The target was a bacterial ABC transporter domain-containing protein: MILQVEHGYFSYNPKRYIIDDIGFTLNQGEVLSVLGPNGVGKTTLLKCVMGLLKWNKGRTLLDGKDIREYSVKDFWSNIAYVPQAKQSTFSYNALEMVMFGRSAHLGFFRQPTEEDREKALACMEEIGVAFLQNKLCNEMSGGELQMVLIARALAAEPKILILDEPESNLDFKNQLTVLDTIKNLSRTKNISVIVNTHYPDHALQISDSAVILKQNGECLYGTSRSIISEENLIDAFNVKVRLRDVDIEQSVYTCVIPVAVLQKAAV

The starting nanobody (VHH), numbered sequentially along the chain, was: QLQLVESGGGLVQAGGSLRLSCTASGSSFIMGWFRQGPGKEREFVAYITSYRLNTYYADSVKGRFTISRDNAKNTLYLQMNSLKSEDTAVYYCAAADPADYWIPVWGKGTRVTVSS

The predicted pose of the binder on its target:
Amino acid sequence: MILQVEHGYFSYNPKRYIIDDIGFTLNQGEVLSVLGPNGVGKTTLLKCVMGLLKWNKGRTLLDGKDIREYSVKDFWSNIAYVPQAKQSTFSYNALEMVMFGRSAHLGFFRQPTEEDREKALACMEEIGVAFLQNKLCNEMSGGELQMVLIARALAAEPKILILDEPESNLDFKNQLTVLDTIKNLSRTKNISVIVNTHYPDHALQISDSAVILKQNGECLYGTSRSIISEENLIDAFNVKVRLRDVDIEQSVYTCVIPVAVLQKAAV
Amino acid sequence: QLQLVESGGGLVQAGGSLRLSCTASGSSFIMGWFRQGPGKEREFVAYITSYRLNTYYADSVKGRFTISRDNAKNTLYLQMNSLKSEDTAVYYCAAADPADYWIPVWGKGTRVTVSS
Repeated sequence: MILQVEHGYFSYNPKRYIIDDIGFTLNQGEVLSVLGPNGVGKTTLLKCVMGLLKWNKGRTLLDGKDIREYSVKDFWSNIAYVPQAKQSTFSYNALEMVMFGRSAHLGFFRQPTEEDREKALACMEEIGVAFLQNKLCNEMSGGELQMVLIARALAAEPKILILDEPESNLDFKNQLTVLDTIKNLSRTKNISVIVNTHYPDHALQISDSAVILKQNGECLYGTSRSIISEENLIDAFNVKVRLRDVDIEQSVYTCVIPVAVLQKAAV
Repeated sequence: QLQLVESGGGLVQAGGSLRLSCTASGSSFIMGWFRQGPGKEREFVAYITSYRLNTYYADSVKGRFTISRDNAKNTLYLQMNSLKSEDTAVYYCAAADPADYWIPVWGKGTRVTVSS
């Protein structure tokens, strides 16, 4: 399943576009990262892509068909969304939370069945969080909750997974766990992924292609290697950076080293 | 937390019409109507999406009921025409959103009684 955005424009305010002419293609099994500083419009872009916000101009296509032509059930049975985890007031345990991922297949507002419970538990086992099944979501660490929310998204059996800053506010171990999980889902289950992040090294680690959103609404798109460059990062983040490749065992890692904040902020 | 308040229920003669309203405290991707008749389980009536305004109806109401929404007012409507005694129920407004994990939010309901 291929997702495309054609000439996307969006603003909340008619005086200024937050997103000024974005185009990209997400091929099956690929990971696309969306980069930019906090508040630039990364979450807004994801919402436009999914049709949760209306493009002012342009469109989102799924297998060449405008998403507006899909039924709600057909669209959301293929697309799973993982919003940024927040400390939860939910009184649900982890298994109950993951079972809500079945809603796209059940028709909205219907109760899950025993079959859905079995599928939810299988997703939790695959992600490595089945031991949490009876733990209340409001008693979990941020890392535990984030992994449970990913399992819930998998319970929808998606072809495309969209994650909003899934590694944000996590410690080093949990960040790596989330990143490894995303990469593994793409490689082993052929799930296509769009992921928001403000960590360029994370994007280089897991992504085939990238989008950089700039403060002025301008957008860059291309392969991760071509787009995530010192020049583009300096421009987008207003930080002097250096990129260094490091060979570790059988892998090459690119380190992004922030050196200094630039005193002249872009207007 | 999203809150839903229904209004417009009442007593109406068979063949008559009634319009239900549901005011939401904020926006939601899907809004819909469900109903529960005496001694029956809650059943689906209709839903409508936010900006695309796509509609879906239960077969029992298709052609008689019309769902609509006013996004500027966060208000959902159900125009009920050619009412039958079988339409007697408590009507519930419901909302769901992918950002809220598709967990449904329900209103308290408004009673519709169709007299023969």

All structures and binding outcomes here were computed, with no affinity measurements behind them.

The first mutant changed binder asparagine 54 to lysine, which was predicted to be harmless but no help. Asn54 had only grazed target Arg68, whereas the longer lysine reached the backbone of target Tyr70 and formed a hydrogen bond. A bond from such a flexible side chain may barely repay the cost of holding it still and displacing water. The starting design remained the current lead.

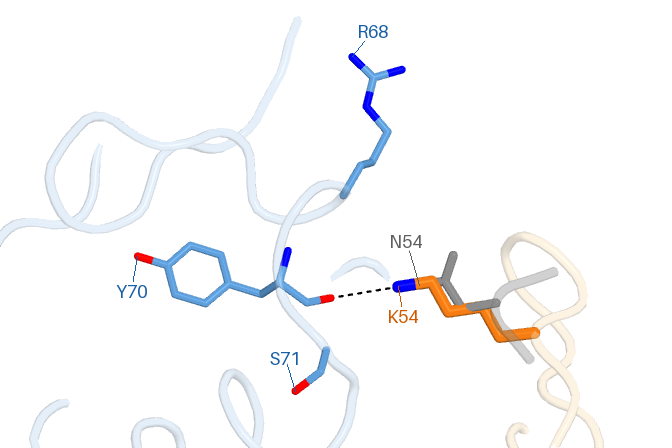
Asparagine 54 to lysine beside target Arg68, Tyr70 and Ser71, with the old side chain gray, the new one orange and target residues blue. Each close-up shows one of several predicted models, with close polar atoms joined by dashes; only those that persist from model to model count as bonds in the text.

Changing proline 98 to methionine gave a poorer predicted binder. Pro98 had rested against target Leu52 and Trp76. Methionine kept both and added target Met50 and Tyr81, while binder Ile103 picked up target Phe90 and Tyr92. Since contacts were gained, the likelier cost was losing the proline ring, which restricts the backbone and may have held the CDR3 loop in shape. Proline stayed.

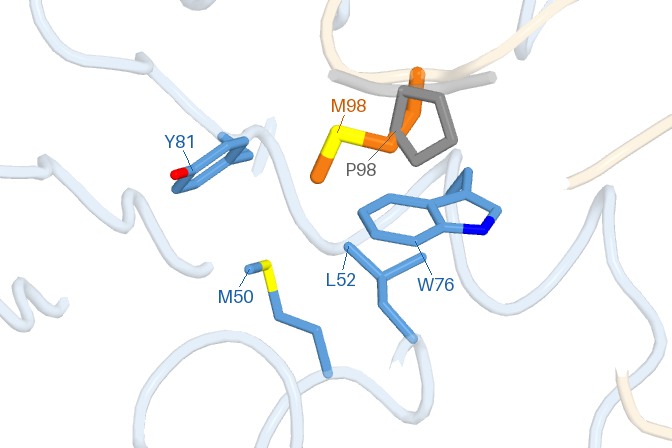
Proline 98 to methionine, with target Met50, Leu52, Trp76 and Tyr81.

A double mutant in CDR3, tyrosine 101 to tryptophan and isoleucine 103 to valine, left predicted binding about the same. Tyr101 had lain against target Arg152, and the larger indole also met Pro83, Ser88, Met97 and Leu149. Val103 kept isoleucine's contact with target Phe100 and added Phe90, Tyr92 and Met97, while binder Pro104 also reached Phe100. The wider footprint brought no net benefit, and neither replacement was kept.

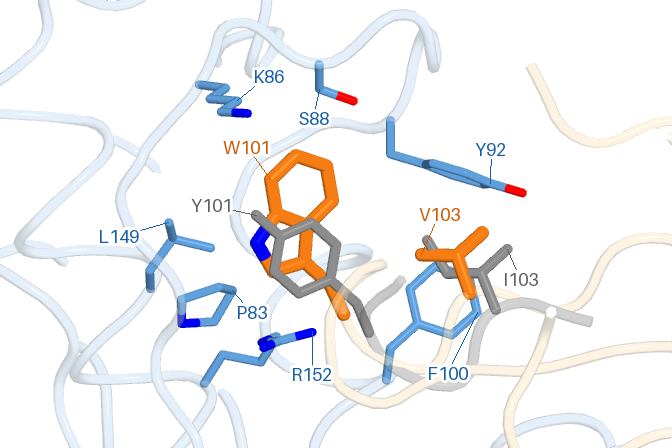
Tyrosine 101 to tryptophan and isoleucine 103 to valine, among target residues including Pro83, Tyr92, Phe100 and Arg152.

Asparagine 54 to valine was predicted to be neutral. The faint touch on target Arg68 disappeared and valine found no lasting partner, although binder Arg52 gained a hydrogen bond to the Arg68 backbone. Asparagine had apparently contributed little, so there was little to lose. The current lead was unchanged.

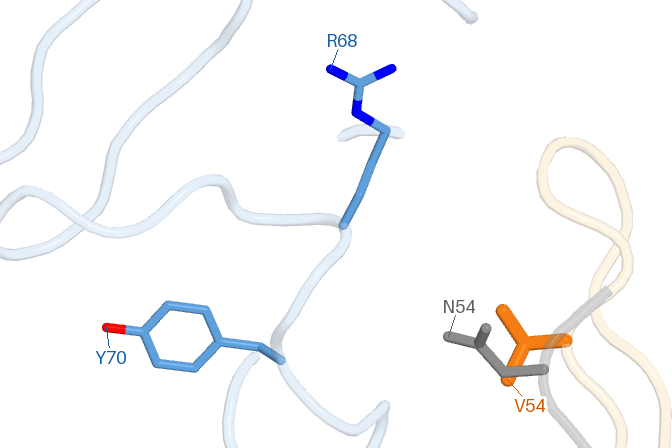
Asparagine 54 to valine, near target Arg68 and Tyr70.

Arginine 52 to isoleucine was predicted to boost binding. Both side chains lay against target Arg68, but the original pairing put two positive charges close together. Isoleucine could sit along the aliphatic part of Arg68 without that repulsion, which plausibly explained the gain. Elsewhere, binder Ile103 gained contacts with target Phe90, Tyr92 and Met97. This mutant became the current lead.

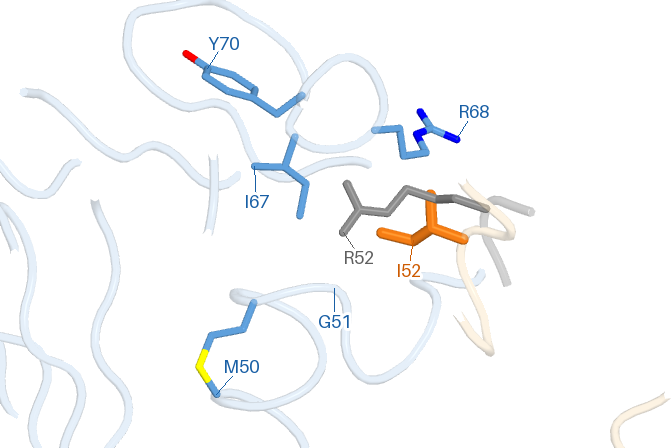
Arginine 52 to isoleucine, with target Met50, Gly51, Ile67, Arg68 and Tyr70.

Tyrosine 51 to glutamine, together with tryptophan 102 to valine, was predicted to be very harmful. In the current lead, Tyr51 had leaned on target Leu52, and Trp102 on target Trp76 and Phe108. The mutant could not be placed reliably on the target, so there were no new contacts to interpret. Removing two aromatic rings probably took away important hydrophobic packing, though the damage could not be divided between them. Both rings were retained.

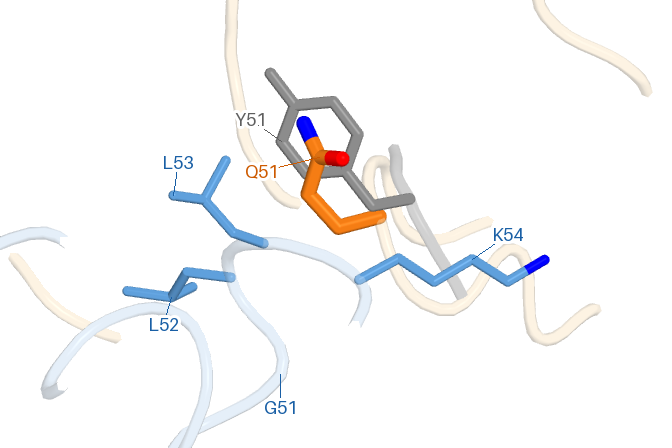
Tyrosine 51 to glutamine, beside target Gly51, Leu52, Leu53 and Lys54.

The mutant carrying isoleucine 30 to tyrosine was inferior by the score and was set aside. Ile30 had contacted target Phe108. Tyrosine kept that contact and added target Val72, and binder Tyr56 came against target Ser71 and Val72. These contacts did not explain the loss, although a long ring with a polar tip may have fitted this nonpolar patch less comfortably than an aliphatic side chain.

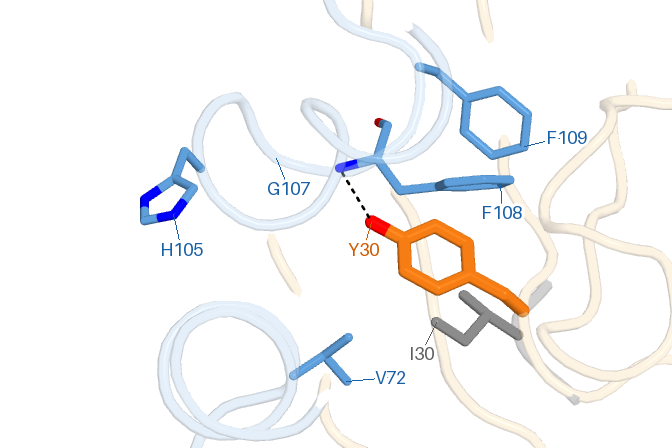
Isoleucine 30 to tyrosine, with target Val72, His105, Gly107, Phe108 and Phe109.

Asparagine 54 to proline made essentially no difference to predicted binding. Asn54 had only brushed target Tyr70 in the current lead, and proline made no consistent contact. That even a backbone-restricting residue was tolerated suggested a permissive spot at the edge of the interface. The replacement was not carried forward.

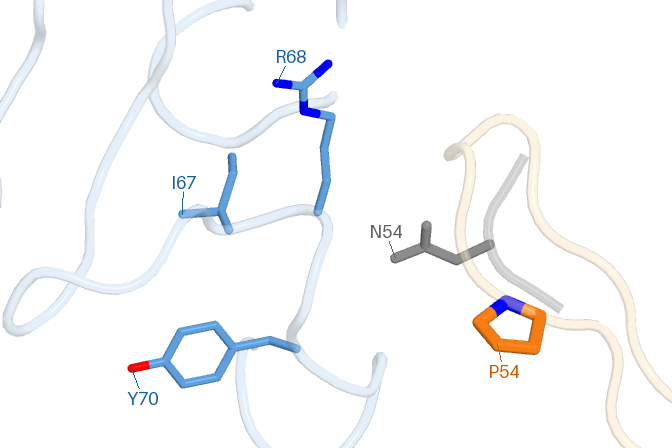
Asparagine 54 to proline, near target Ile67, Arg68 and Tyr70.

Alanine 94 to serine, at the base of CDR3, was predicted to be helpful. Both residues sat against target Phe109, and the added hydroxyl made no hydrogen bond to the target. Farther along the loop, binder Tyr101 gained a contact with target Phe90. Serine may have subtly repositioned the loop, but its own contacts offered no explanation. Ser94 joined the current lead.

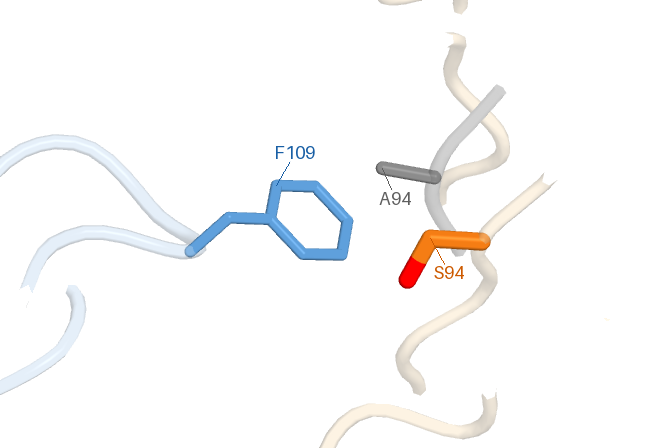
Alanine 94 to serine, next to target Phe109.

Combining isoleucine 52 to tyrosine with asparagine 54 to lysine produced a better predicted binder. Ile52 had touched only target Arg68, while tyrosine also covered target Gly51 and target Lys54. The binder's own Lys54 exchanged asparagine's glancing contact with target Tyr70 for hydrogen bonds to the backbones of Arg68 and Tyr70. An aromatic ring suits long basic side chains, and a lysine amine suits backbone carbonyls. Lysine alone had been neutral beside binder Arg52, so the gain could have come from tyrosine or from the pairing. Both were carried forward.

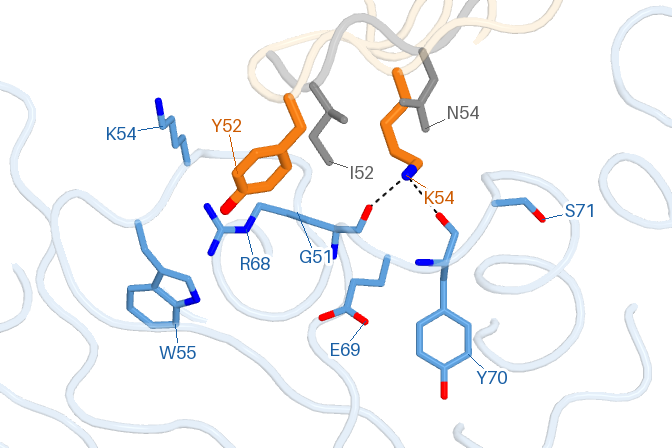
Isoleucine 52 to tyrosine and asparagine 54 to lysine, among target residues including Gly51, Lys54, Arg68 and Tyr70.

A mutant with phenylalanine 29 to tyrosine and isoleucine 30 to leucine, both in CDR1, was superior by the score. Tyr29 preserved the ring's packing against target Leu52 and Trp76 and added a hydrogen bond to Trp76. Leu30 met target Phe108 and Phe109, just as isoleucine had, and binder Thr49 gained target Val72. Adding a polar bond without giving up packing was a plausible benefit, but leucine's different branching could also have mattered. The pair went into the current lead.

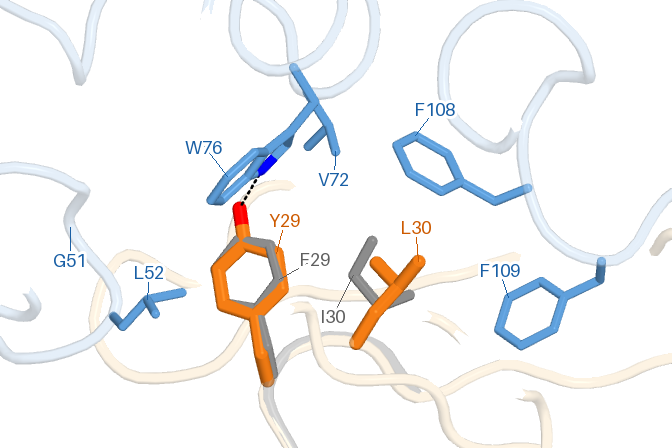
Phenylalanine 29 to tyrosine and isoleucine 30 to leucine, with target residues including Leu52, Trp76, Phe108 and Phe109.

Lysine 54 to methionine plus alanine 96 to tyrosine was predicted to be harmless overall, with no gain. Methionine lost lysine's backbone hydrogen bonds and only skimmed target Arg68, Tyr70 and Ser71. Tyr96 traded alanine's contact with target Phe109 for packing against Phe108 and a hydrogen bond to its backbone. Binder Leu30 and Ser94 also lost Phe109 as binder Phe44 gained it, and Leu30 took over from Thr49 against target Val72. Gains and losses may have cancelled, and the current lead stood.

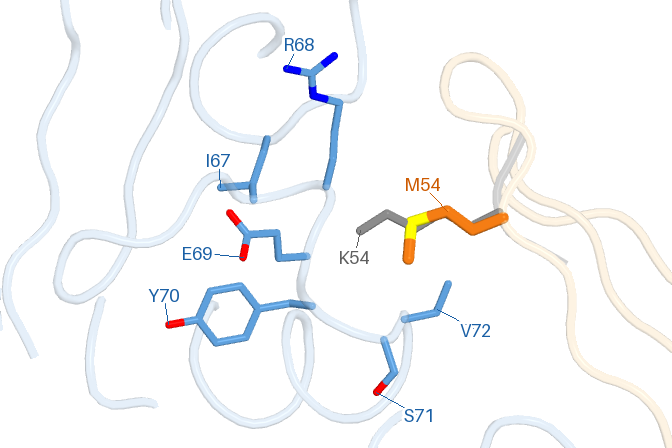
Lysine 54 to methionine, along the target stretch from Ile67 to Val72.

Proline 98 to isoleucine was predicted to diminish binding sharply. Isoleucine touched the same target residues as proline, namely Leu52, Trp76 and Tyr81, and the losses appeared elsewhere. Binder Asp100 lost its salt bridge to target Lys86, binder Tyr51 left target Lys54, and binder Trp106 left target Phe109. As with methionine, this suggested that proline set a loop shape on which other contacts depended. The mutant was dropped.

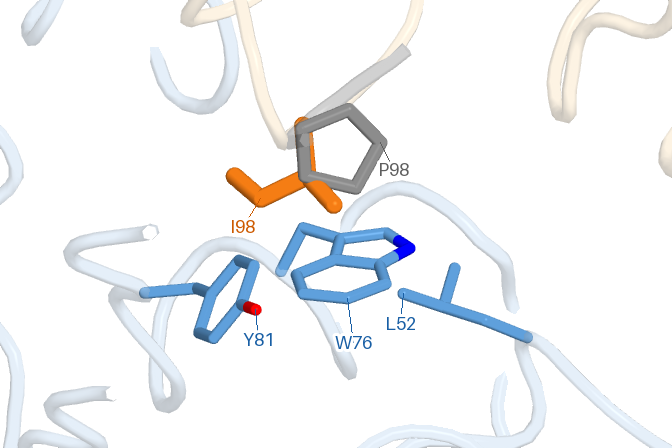
Proline 98 to isoleucine, with target Leu52, Trp76 and Tyr81.

Pairing alanine 96 to tyrosine with proline 98 to tryptophan gave a far poorer predicted binder. Tyr96 kept target Phe109 and added Phe108, but Trp98 lost target Trp76 and Tyr81, lying against Lys47 and Leu52. Binder Tyr101 shifted from target Pro83 to Tyr81, binder Thr49 lost target Val72, and the Asp100 salt bridge broke again. Because Tyr96 had been tolerated in another pairing, losing proline was the likelier cause, though it was not isolated here. Neither replacement was kept.

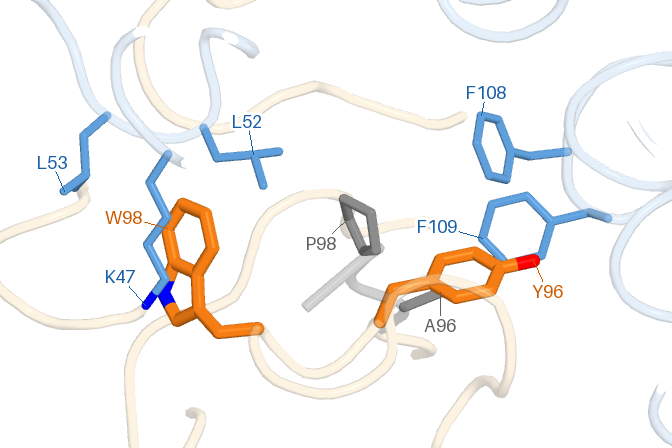
Proline 98 to tryptophan and alanine 96 to tyrosine, with the old binder overlaid on the new pose near target Lys47, Leu52, Leu53, Phe108 and Phe109.

Alanine 99 to phenylalanine with proline 104 to methionine was predicted to be harmful. Ala99 had made only slight contact with target Tyr81, Pro83 and Lys86, whereas phenylalanine pressed against Thr43, Lys47, Met50, Leu52 and Tyr81. Met104 kept target Phe109 but lost Phe100. Binder Phe44 and Tyr47 gained Phe109 as Ala96 lost it, while binder Thr49 and Tyr51 came away from target Val72 and Lys54, respectively. The added bulk, the missing proline or both may have shifted how the binder sat. The current lead stayed in place.

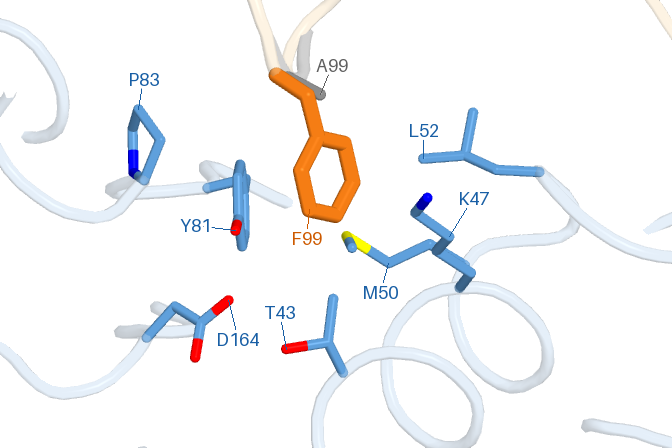
Alanine 99 to phenylalanine, among target residues including Thr43, Lys47, Met50, Leu52 and Tyr81.

The best design overall carried Tyr29, Leu30, Tyr52, Lys54 and Ser94. It was a far better predicted binder than the start, with a confidently modelled interface, and its sequence was: QLQLVESGGGLVQAGGSLRLSCTASGSSYLMGWFRQGPGKEREFVAYITSYYLKTYYADSVKGRFTISRDNAKNTLYLQMNSLKSEDTAVYYCSAADPADYWIPVWGKGTRVTVSS

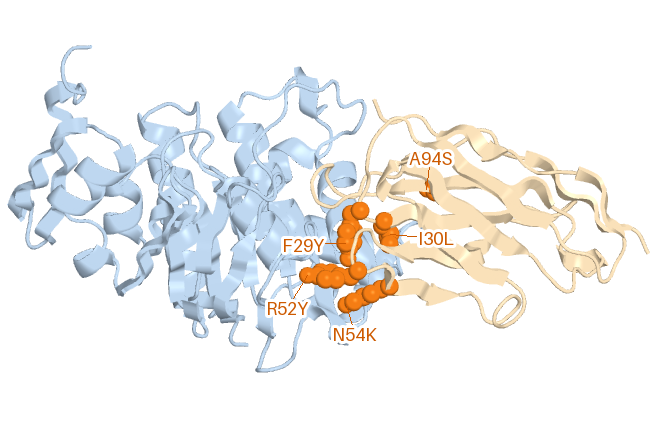
The whole final complex, with the target pale blue, the binder pale orange and side chains that differ from the start as orange spheres.

Taken together, the predictions favored a binder that covered this target's aromatic and aliphatic surface with closely fitting side chains. Target Phe108 and Phe109 were central, with binder Leu30 touching both and Phe34, Ser94, Ala96, Pro104 and Trp106 gathered around Phe109. Binder Tyr29 and Pro98 covered target Leu52 and Trp76, supported by the aromatic Tyr51 and Trp102. Binder Tyr101 and Ile103 occupied the patch around target Phe90 and Met97, where another aromatic and aliphatic pair did about as well.

The favored polar features were a tyrosine at binder position 29 bonding to target Trp76, a small serine at 94, and Asp100 facing target Lys86. Beside target Arg68, the predictions preferred an uncharged residue at binder position 52, best of all tyrosine paired with a lysine at 54 that reached the target backbone. Position 54 was otherwise forgiving.

The predictions disfavored every replacement tried for binder Pro98, as well as arginine at 52, tyrosine at 30, removing the rings at 51 and 102 together, and combining Phe99 with Met104. Several poorer mutants touched more of the target at the replaced position, so extra contacts alone were an unreliable guide to predicted binding.